# Recognition of a bacterial PPC domain by a minibinder

The target was a bacterial PPC domain-containing protein, possibly a single domain of it: MKVKKHSGGYLVRLERGEEVTETLTGFLKKYDIQSGTVSGIGGIADADLGFYDLPSKTYLHKTIPGNLELIIYSGNITLVDGEPFIHAHAVVSGKDYKAYAGHFFNAEVAITGEFTIQPSDWVVHRRLDEVTGLKLMGI

The starting binder had 69 residues: SRALDRAVAEFAKDFPNAAAELRELIRRYGGAKTPDQRRKQRFRILYWIRSSGGSARDHRRILDAEDAQ

Predicted complex (target, then binder):
């Protein structure tokens, strides 16, 4: 992982073999980033995407195998159980140009991951919402 | 393992459908043989729980059982 700080936050480049969510979460902990936004693009592999099925109150998940374009990664940073947590959705595509989209669990960096992180000065905690079964922003 | 099955069964009392999806996740990554594979599986379990209805207590029980394998 390579990091460049600027006046508005961080430019973060993930390297081949790094796990996207795990590596970004480790960066947030190291730099004491408790809230903000994260977005990026890149070349990844084996993207694990999810869909929240509200009737069952659970995430369905699917791994999209092989090398993929990370077309969109868009997320926010909040606290869950006192730890930084990235809630992100993504769009990925393979060499057939078909798009798959959903909640982003993880993927391996196959080429590069190019992310921007904008810390905020607010601390936002997520709390379990009994109606949806999800941890929602406490704002 | 029996410890992992028991921990997931406790989680299932409050989140039965989520527990079923967690069992599928564990099955997909089952047989993690190396420290790197175990680290990746542990992070996927933790992140999935934090993305859904699991509590810190639920995640600790499952992670402790995972570490005992």
């Amino acid at each position: 992982m390579k990091v460049k700080k600027h006046s508005g936050g961080y430019l973060v480049r993930l390297e081949r073999g790094e796990e996207v969510t795990e590596t970004l979460t480790g960066f947030l902990k190291k730099y004491d980033i408790q809230s903000g936004t994260v977005s990026g693009i890149g070349g990844i592999a084996d993207a694990d995407l999810g869909f929240y099925d509200l009737p069952s109150k659970t995430y369905l998940h699917k791994t999209i195998p092989g090398n993929l374009e990370l077309i969109i990664y868009s997320g926010n940073i909040t606290l869950v159980d006192g730890e930084p947590f990235i809630h992100a959705h993504a769009v990925v595509s393979g060499k057939d140009y078909k798009a798959y989209a959903g909640h982003f669990f993880n993927a391996e960096v196959a080429i590069t991951g190019e992310f921007t992180i904008q810390p905020s000065d607010w601390v936002v905690h997520r709390r379990l919402d009994e109606v949806t079964g999800l941890k929602l922003m406490g704002i | 393992s029996r410890a992992l099955d028991r921990a997931v069964a406790e989680f299932a009392k409050d989140f039965p459908n989520a527990a079923a999806e967690l069992r599928e996740l564990i099955r997909r990554y089952g047989g993690a043989k190396t420290p790197d594979q175990r680290r990746k599986q542990r992070f996927r379990i933790l992140y999935w729980i934090r993305s859904s209805g699991g509590s810190a207590r639920d995640h600790r029980r499952i992670l402790d059982a995972e570490d005992a394998q």

The site on the target combined an acidic patch (Glu19, Glu22, Glu108), an aromatic surface (Phe85, Phe105), a stretch from Ser56 to His61, and Lys135 near the C-terminus. The binder approached it mainly with helix 3, flanked by helix 2 and a short loop.

All structures and outcomes described here were computed, and none was measured. Each mutant was made from the best design so far and compared with it, and its mutations, always in the binder, were kept only if the prediction improved.

## Helix 2, the loop and the acidic patch

The double mutant Glu21→Leu and Ser55→Glu was predicted to bind far worse. Glu21 in helix 2 had only grazed the target's Thr58 to His61, and Ser55 in the loop had no stable partner. The mutant could not be placed reliably, and these sparse contacts explained neither the loss nor which mutation caused it.

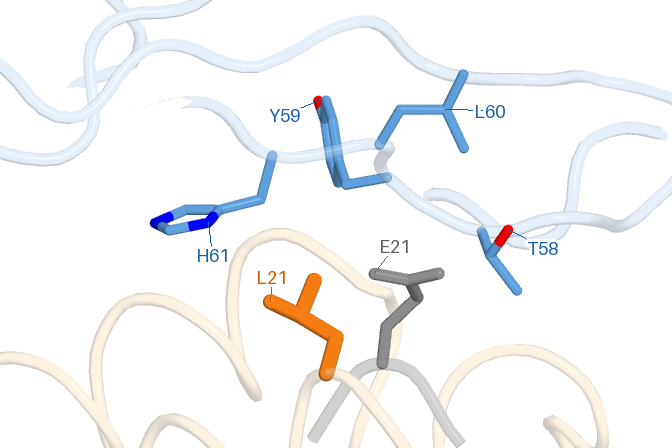
Glu21→Leu near target Thr58, Tyr59, Leu60 and His61, with the old side chain gray, the new one orange and the target's residues blue. Each close-up shows one of several predicted models, with close polar atoms joined by dashes; only those that persist from model to model count as bonds in the text.

Lys40→Glu was expected to give a much weaker binder. From helix 3, the lysine had rested on the target's Glu19 and formed a salt bridge with Glu108. The mutant had no dependable binding pose, probably because reversing the charge turned attraction into repulsion.

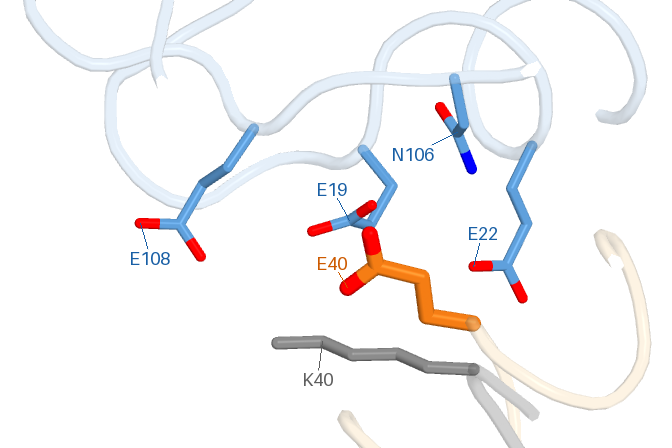
Lys40→Glu, laid onto the earlier design's pose, near target Glu19, Glu22 and Glu108.

## Along helix 3

With Ser52→Asn, predicted binding was essentially unchanged. The serine's backbone had hydrogen-bonded to the target's Lys135. Asparagine instead bonded to the backbone of Lys57 and Tyr59 and lay against Tyr59, while contacts elsewhere came and went. One set of interactions apparently replaced another of similar worth, and serine stayed.

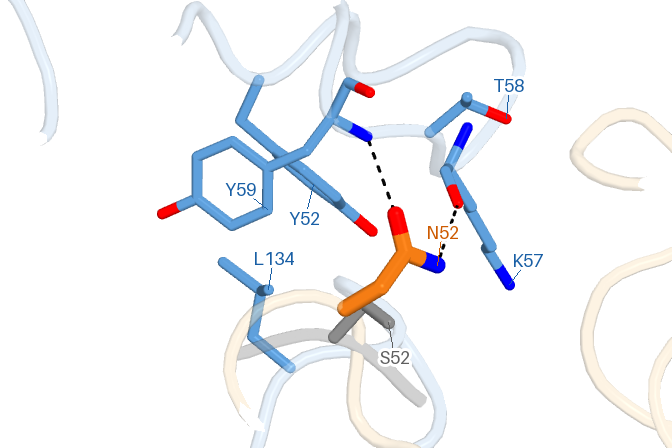
Ser52→Asn near target Lys57, Thr58 and Tyr59.

Tyr47→Lys was predicted to be severely damaging. The tyrosine had nestled against the target's Thr21, Phe85 and Phe105, hydrogen-bonding to the backbone of Ile86 and Phe104. No reliable complex emerged with lysine, whose flexible, charged chain was presumably a poor substitute for a ring on this largely nonpolar surface.

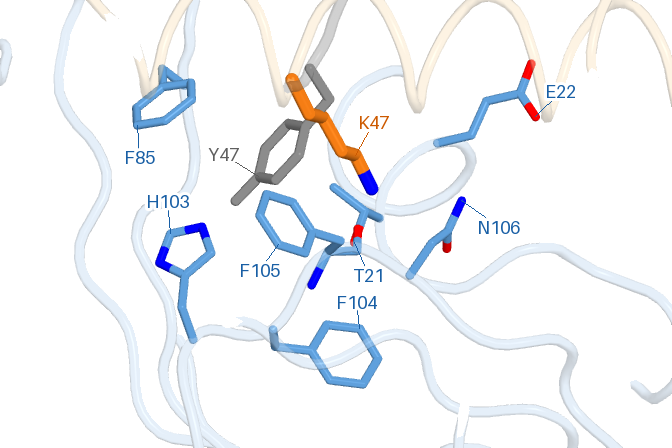
Tyr47→Lys, laid onto the earlier design's pose, near target Thr21, Phe85, Phe104 and Phe105.

Ser51→Asn together with Ser55→Phe was predicted to bind worse. Ser51 had touched the target's Tyr59 and hydrogen-bonded to His103, whereas Ser55 had no lasting contact. The mutant's position was uncertain. A larger residue at 51 may have fitted poorly, but the change in the loop could equally have been responsible.

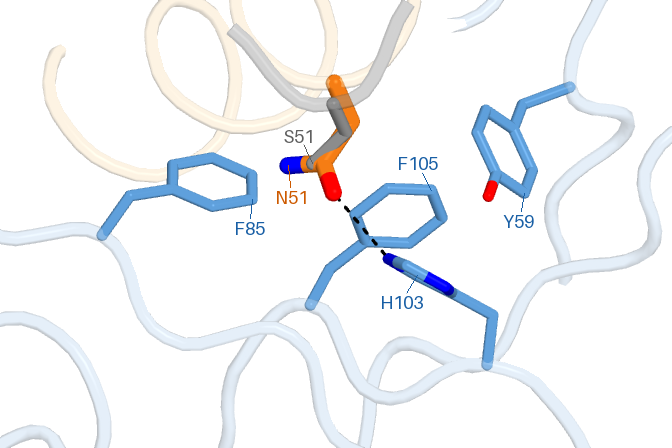
Ser51→Asn near target Tyr59, Phe85, His103 and Phe105.

Combining Arg39→Val with Phe43→Leu gave what was expected to be a far weaker binder. Arg39 had formed a salt bridge with the target's Glu22, and Phe43, one turn along, had covered Thr21 and Glu22. The mutant found no convincing pose. Losing the charge, the ring or both could have accounted for this.

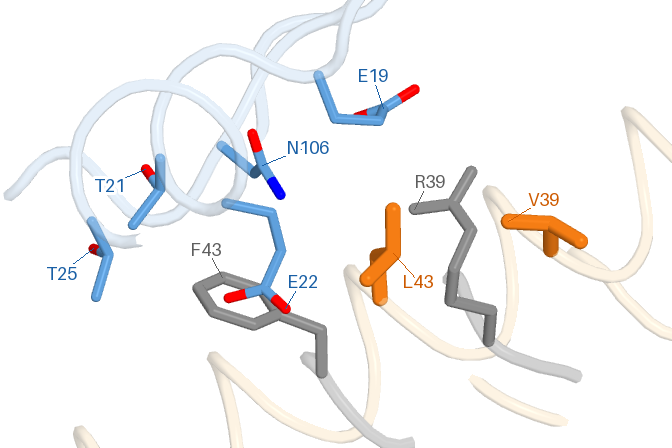
Arg39→Val and Phe43→Leu near target Glu19, Thr21, Glu22 and Thr25.

## The loop beside Lys135 and the flank of helix 2

The Gly54→Lys mutant was predicted to bind worse. The glycine's backbone had hydrogen-bonded to the target's Lys135, but lysine held no steady contact. Helix 2 exchanged some partners, and binder Trp48 left target Phe105. Glycine can adopt backbone angles that other residues resist, so the loop may have depended on it for its shape.

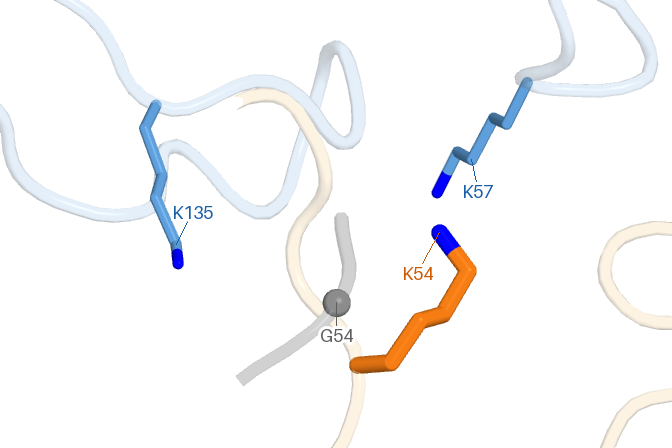
Gly54→Lys near target Lys57 and Lys135.

On its own, Ser55→Gln was predicted to be highly damaging. The serine had no persistent target contact, yet the mutant could not be positioned with confidence. Contacts offered no explanation. A small residue may have helped the loop turn into helix 4, which would also fit the earlier mutants carrying glutamate or phenylalanine here.

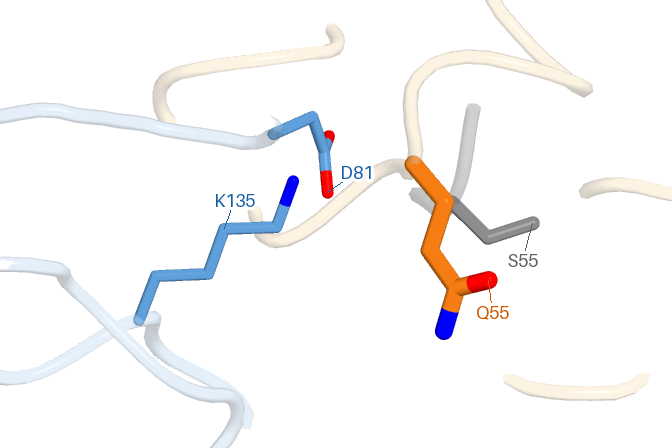
Ser55→Gln near target Asp81 and Lys135.

Gly53→Ala with Gly54→Ala was expected to make a weaker binder. Gly53 had brushed the target's Leu128, Gly133 and Lys135, and Gly54 had supplied its backbone hydrogen bond. The mutant's pose was unreliable. Even methyl groups may have strained or crowded this turn, although the two effects could not be separated.

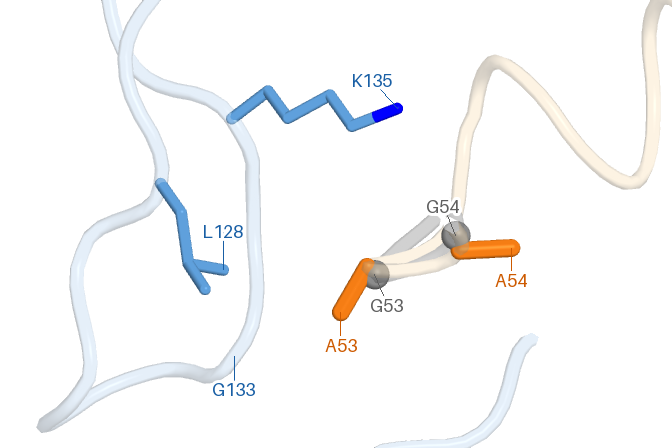
Gly53→Ala and Gly54→Ala near target Leu128, Gly133 and Lys135.

For Leu25→Phe, the prediction was much worse binding. This helix 2 leucine had no regular contact with the target, and the mutant yielded no trustworthy complex. The interface did not explain the result, though the bulkier ring might have disturbed packing among the binder's own helices.

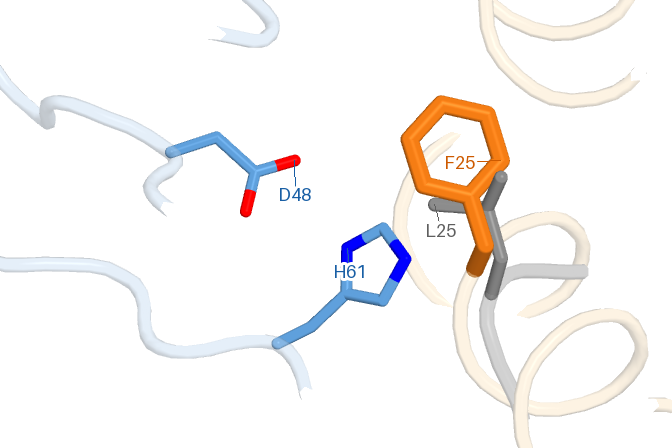
Leu25→Phe near target Asp48 and His61.

## The aromatic surface and the Ser56 to His61 stretch

Arg50→Leu was predicted to be advantageous. The arginine in helix 3 had lain across the target's Val80, Glu83 and Phe85, without a salt bridge. Leucine touched only Phe85, and its compact, nonpolar side chain plausibly suited that ring better. Elsewhere, binder Glu21 settled against target His61, Lys40 bonded to the backbone of target Gly17, and the backbone of Ala56 bonded to target Asp81. This mutant became the best design so far, and Leu50 was carried forward.

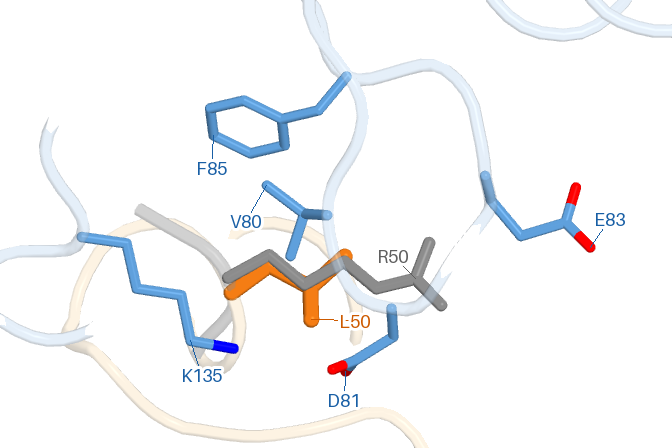
Arg50→Leu near target Val80, Asp81, Glu83 and Phe85.

Phe15→Leu was predicted to be tolerated, with no real gain. In the loop before helix 2, phenylalanine had touched the target's Leu128, whereas leucine touched Lys57. Contacts gained by helix 2 seemed to offset losses, including the bond from binder Ala56 to target Asp81. Phenylalanine was retained.

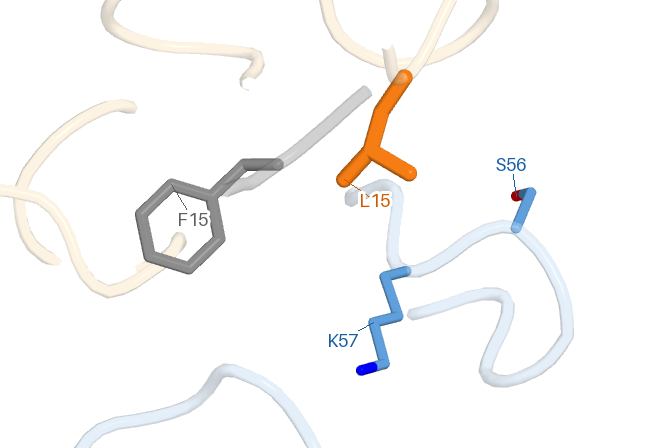
Phe15→Leu, with the old binder laid onto the new pose, near target Ser56 and Lys57.

The mutant bearing Ala18→Ile and Glu21→Trp was expected to be a weaker binder. Ala18 had skimmed the target's Thr58, and isoleucine found no consistent partner. Tryptophan still leaned on target His61 but lacked the hydrogen bond that Glu21 had by now formed with it. The added bulk apparently bought nothing, though either mutation could have caused the decline.

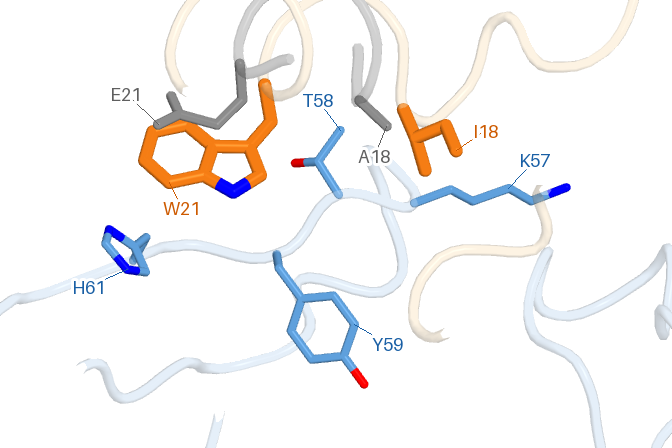
Ala18→Ile and Glu21→Trp near target Thr58, Tyr59 and His61.

Tyr47→Ile was predicted to bind worse. Isoleucine kept contact with the target's Thr21 and Phe105, but lost Phe85 and the hydrogen bond to the Ile86 backbone. Together with the larger loss predicted for lysine, this suggested that nonpolar character did part of the job, while tyrosine's reach and hydroxyl did the rest.

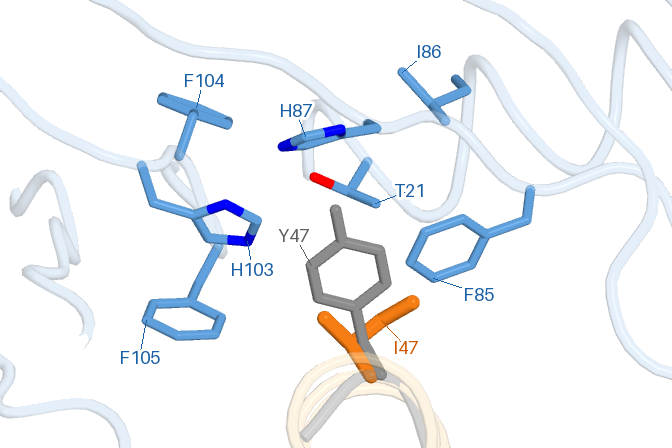
Tyr47→Ile near target Thr21, Phe85, Ile86 and Phe105.

## Around Glu22, Asp48 and Glu83

Arg39→Lys paired with Gly54→Ser was predicted to be very damaging. Lysine kept the positive charge but scarcely reached the target's Glu22, and the salt bridge disappeared. Serine made only faint contact with target Lys135, without glycine's backbone hydrogen bond. Both mutations looked conservative, yet each gave up a specific polar interaction, and their shares of the loss were unknown.

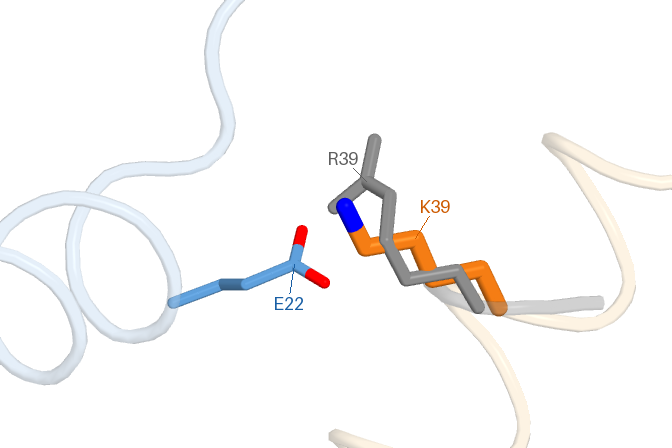
Arg39→Lys near target Glu22.

With Asn17→His and Glu21→Arg, the design was expected to be a stronger binder. Asn17 had bonded to the backbone of target Ser56 and touched Thr58. Histidine lay against both and hydrogen-bonded to Thr58 through its own backbone. Arginine gave up glutamate's hydrogen bond to target His61 but stayed against that ring and formed a salt bridge with Asp48. Binder Leu50 also reached target Val80. The new charge pairing was a plausible contributor, but neither mutation was tried alone. Both were kept, making this the best design so far.

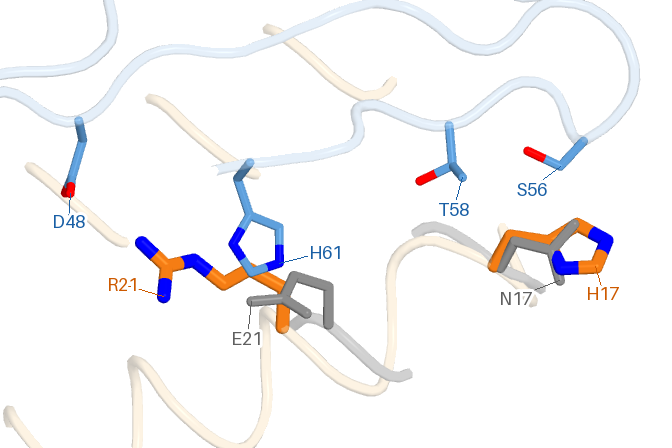
Asn17→His and Glu21→Arg near target Asp48, Ser56, Thr58 and His61.

Phe43→His with Ala56→Arg left predicted binding about the same, and neither was kept. Histidine preserved the ring's contacts with the target's Thr21 and Glu22 but lost Thr25. In helix 4, arginine retained alanine's interactions with target Asp81, added a salt bridge to Glu83, and bonded to the backbone of Val80, Glu83 and Pro84. It also came close to the target's positively charged Lys29. That repulsion, or the smaller ring at 43, may have cancelled the gains.

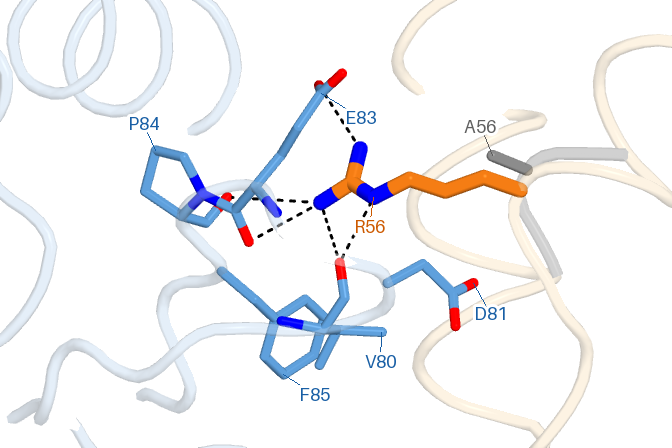
Ala56→Arg near target Val80, Asp81, Glu83 and Pro84.

## The whole interface

The best design overall carried Asn17→His, Glu21→Arg and Arg50→Leu. It was predicted to bind far better than the starting design, with a confidently modelled interface.

Its sequence was: SRALDRAVAEFAKDFPHAAARLRELIRRYGGAKTPDQRRKQRFRILYWILSSGGSARDHRRILDAEDAQ

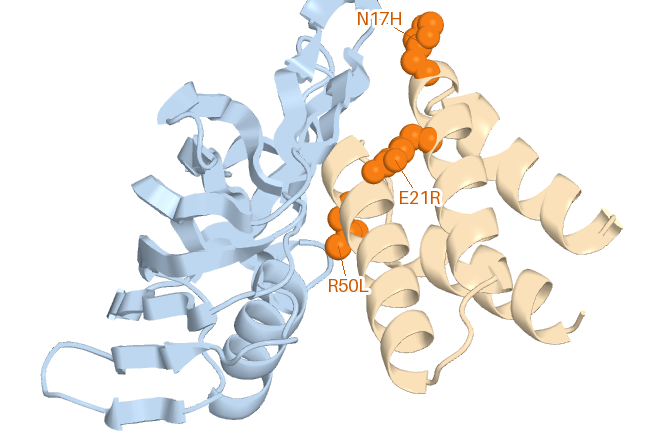
The final complex, with the target pale blue, the binder pale orange and the side chains that differ from the start as orange spheres.

The predictions favored a binder with a nonpolar centre and well-matched charges around it. At the centre, Tyr47 covered the target's Phe85 and Phe105 and bonded to the Ile86 backbone. It was flanked by Leu50 on target Val80 and Phe85, Trp48 on Tyr59 and Phe105, and a ring at position 43 over Thr21 and Glu22. Around these, the preferred design set Lys40 against target Glu108, Arg39 against Glu22 and Arg21 against Asp48, with His17 beside Ser56 and Thr58. The evidence for positions 17, 21, 39 and 43 came only from paired mutations.

The predictions also favored a loop of small residues, with Gly54 bonding through its backbone to target Lys135. They argued against a negative charge at binder position 40, against lysine or isoleucine in place of Tyr47, and against enlarging Gly54, Ser55 or Leu25, even though the last two had no steady hold on the target.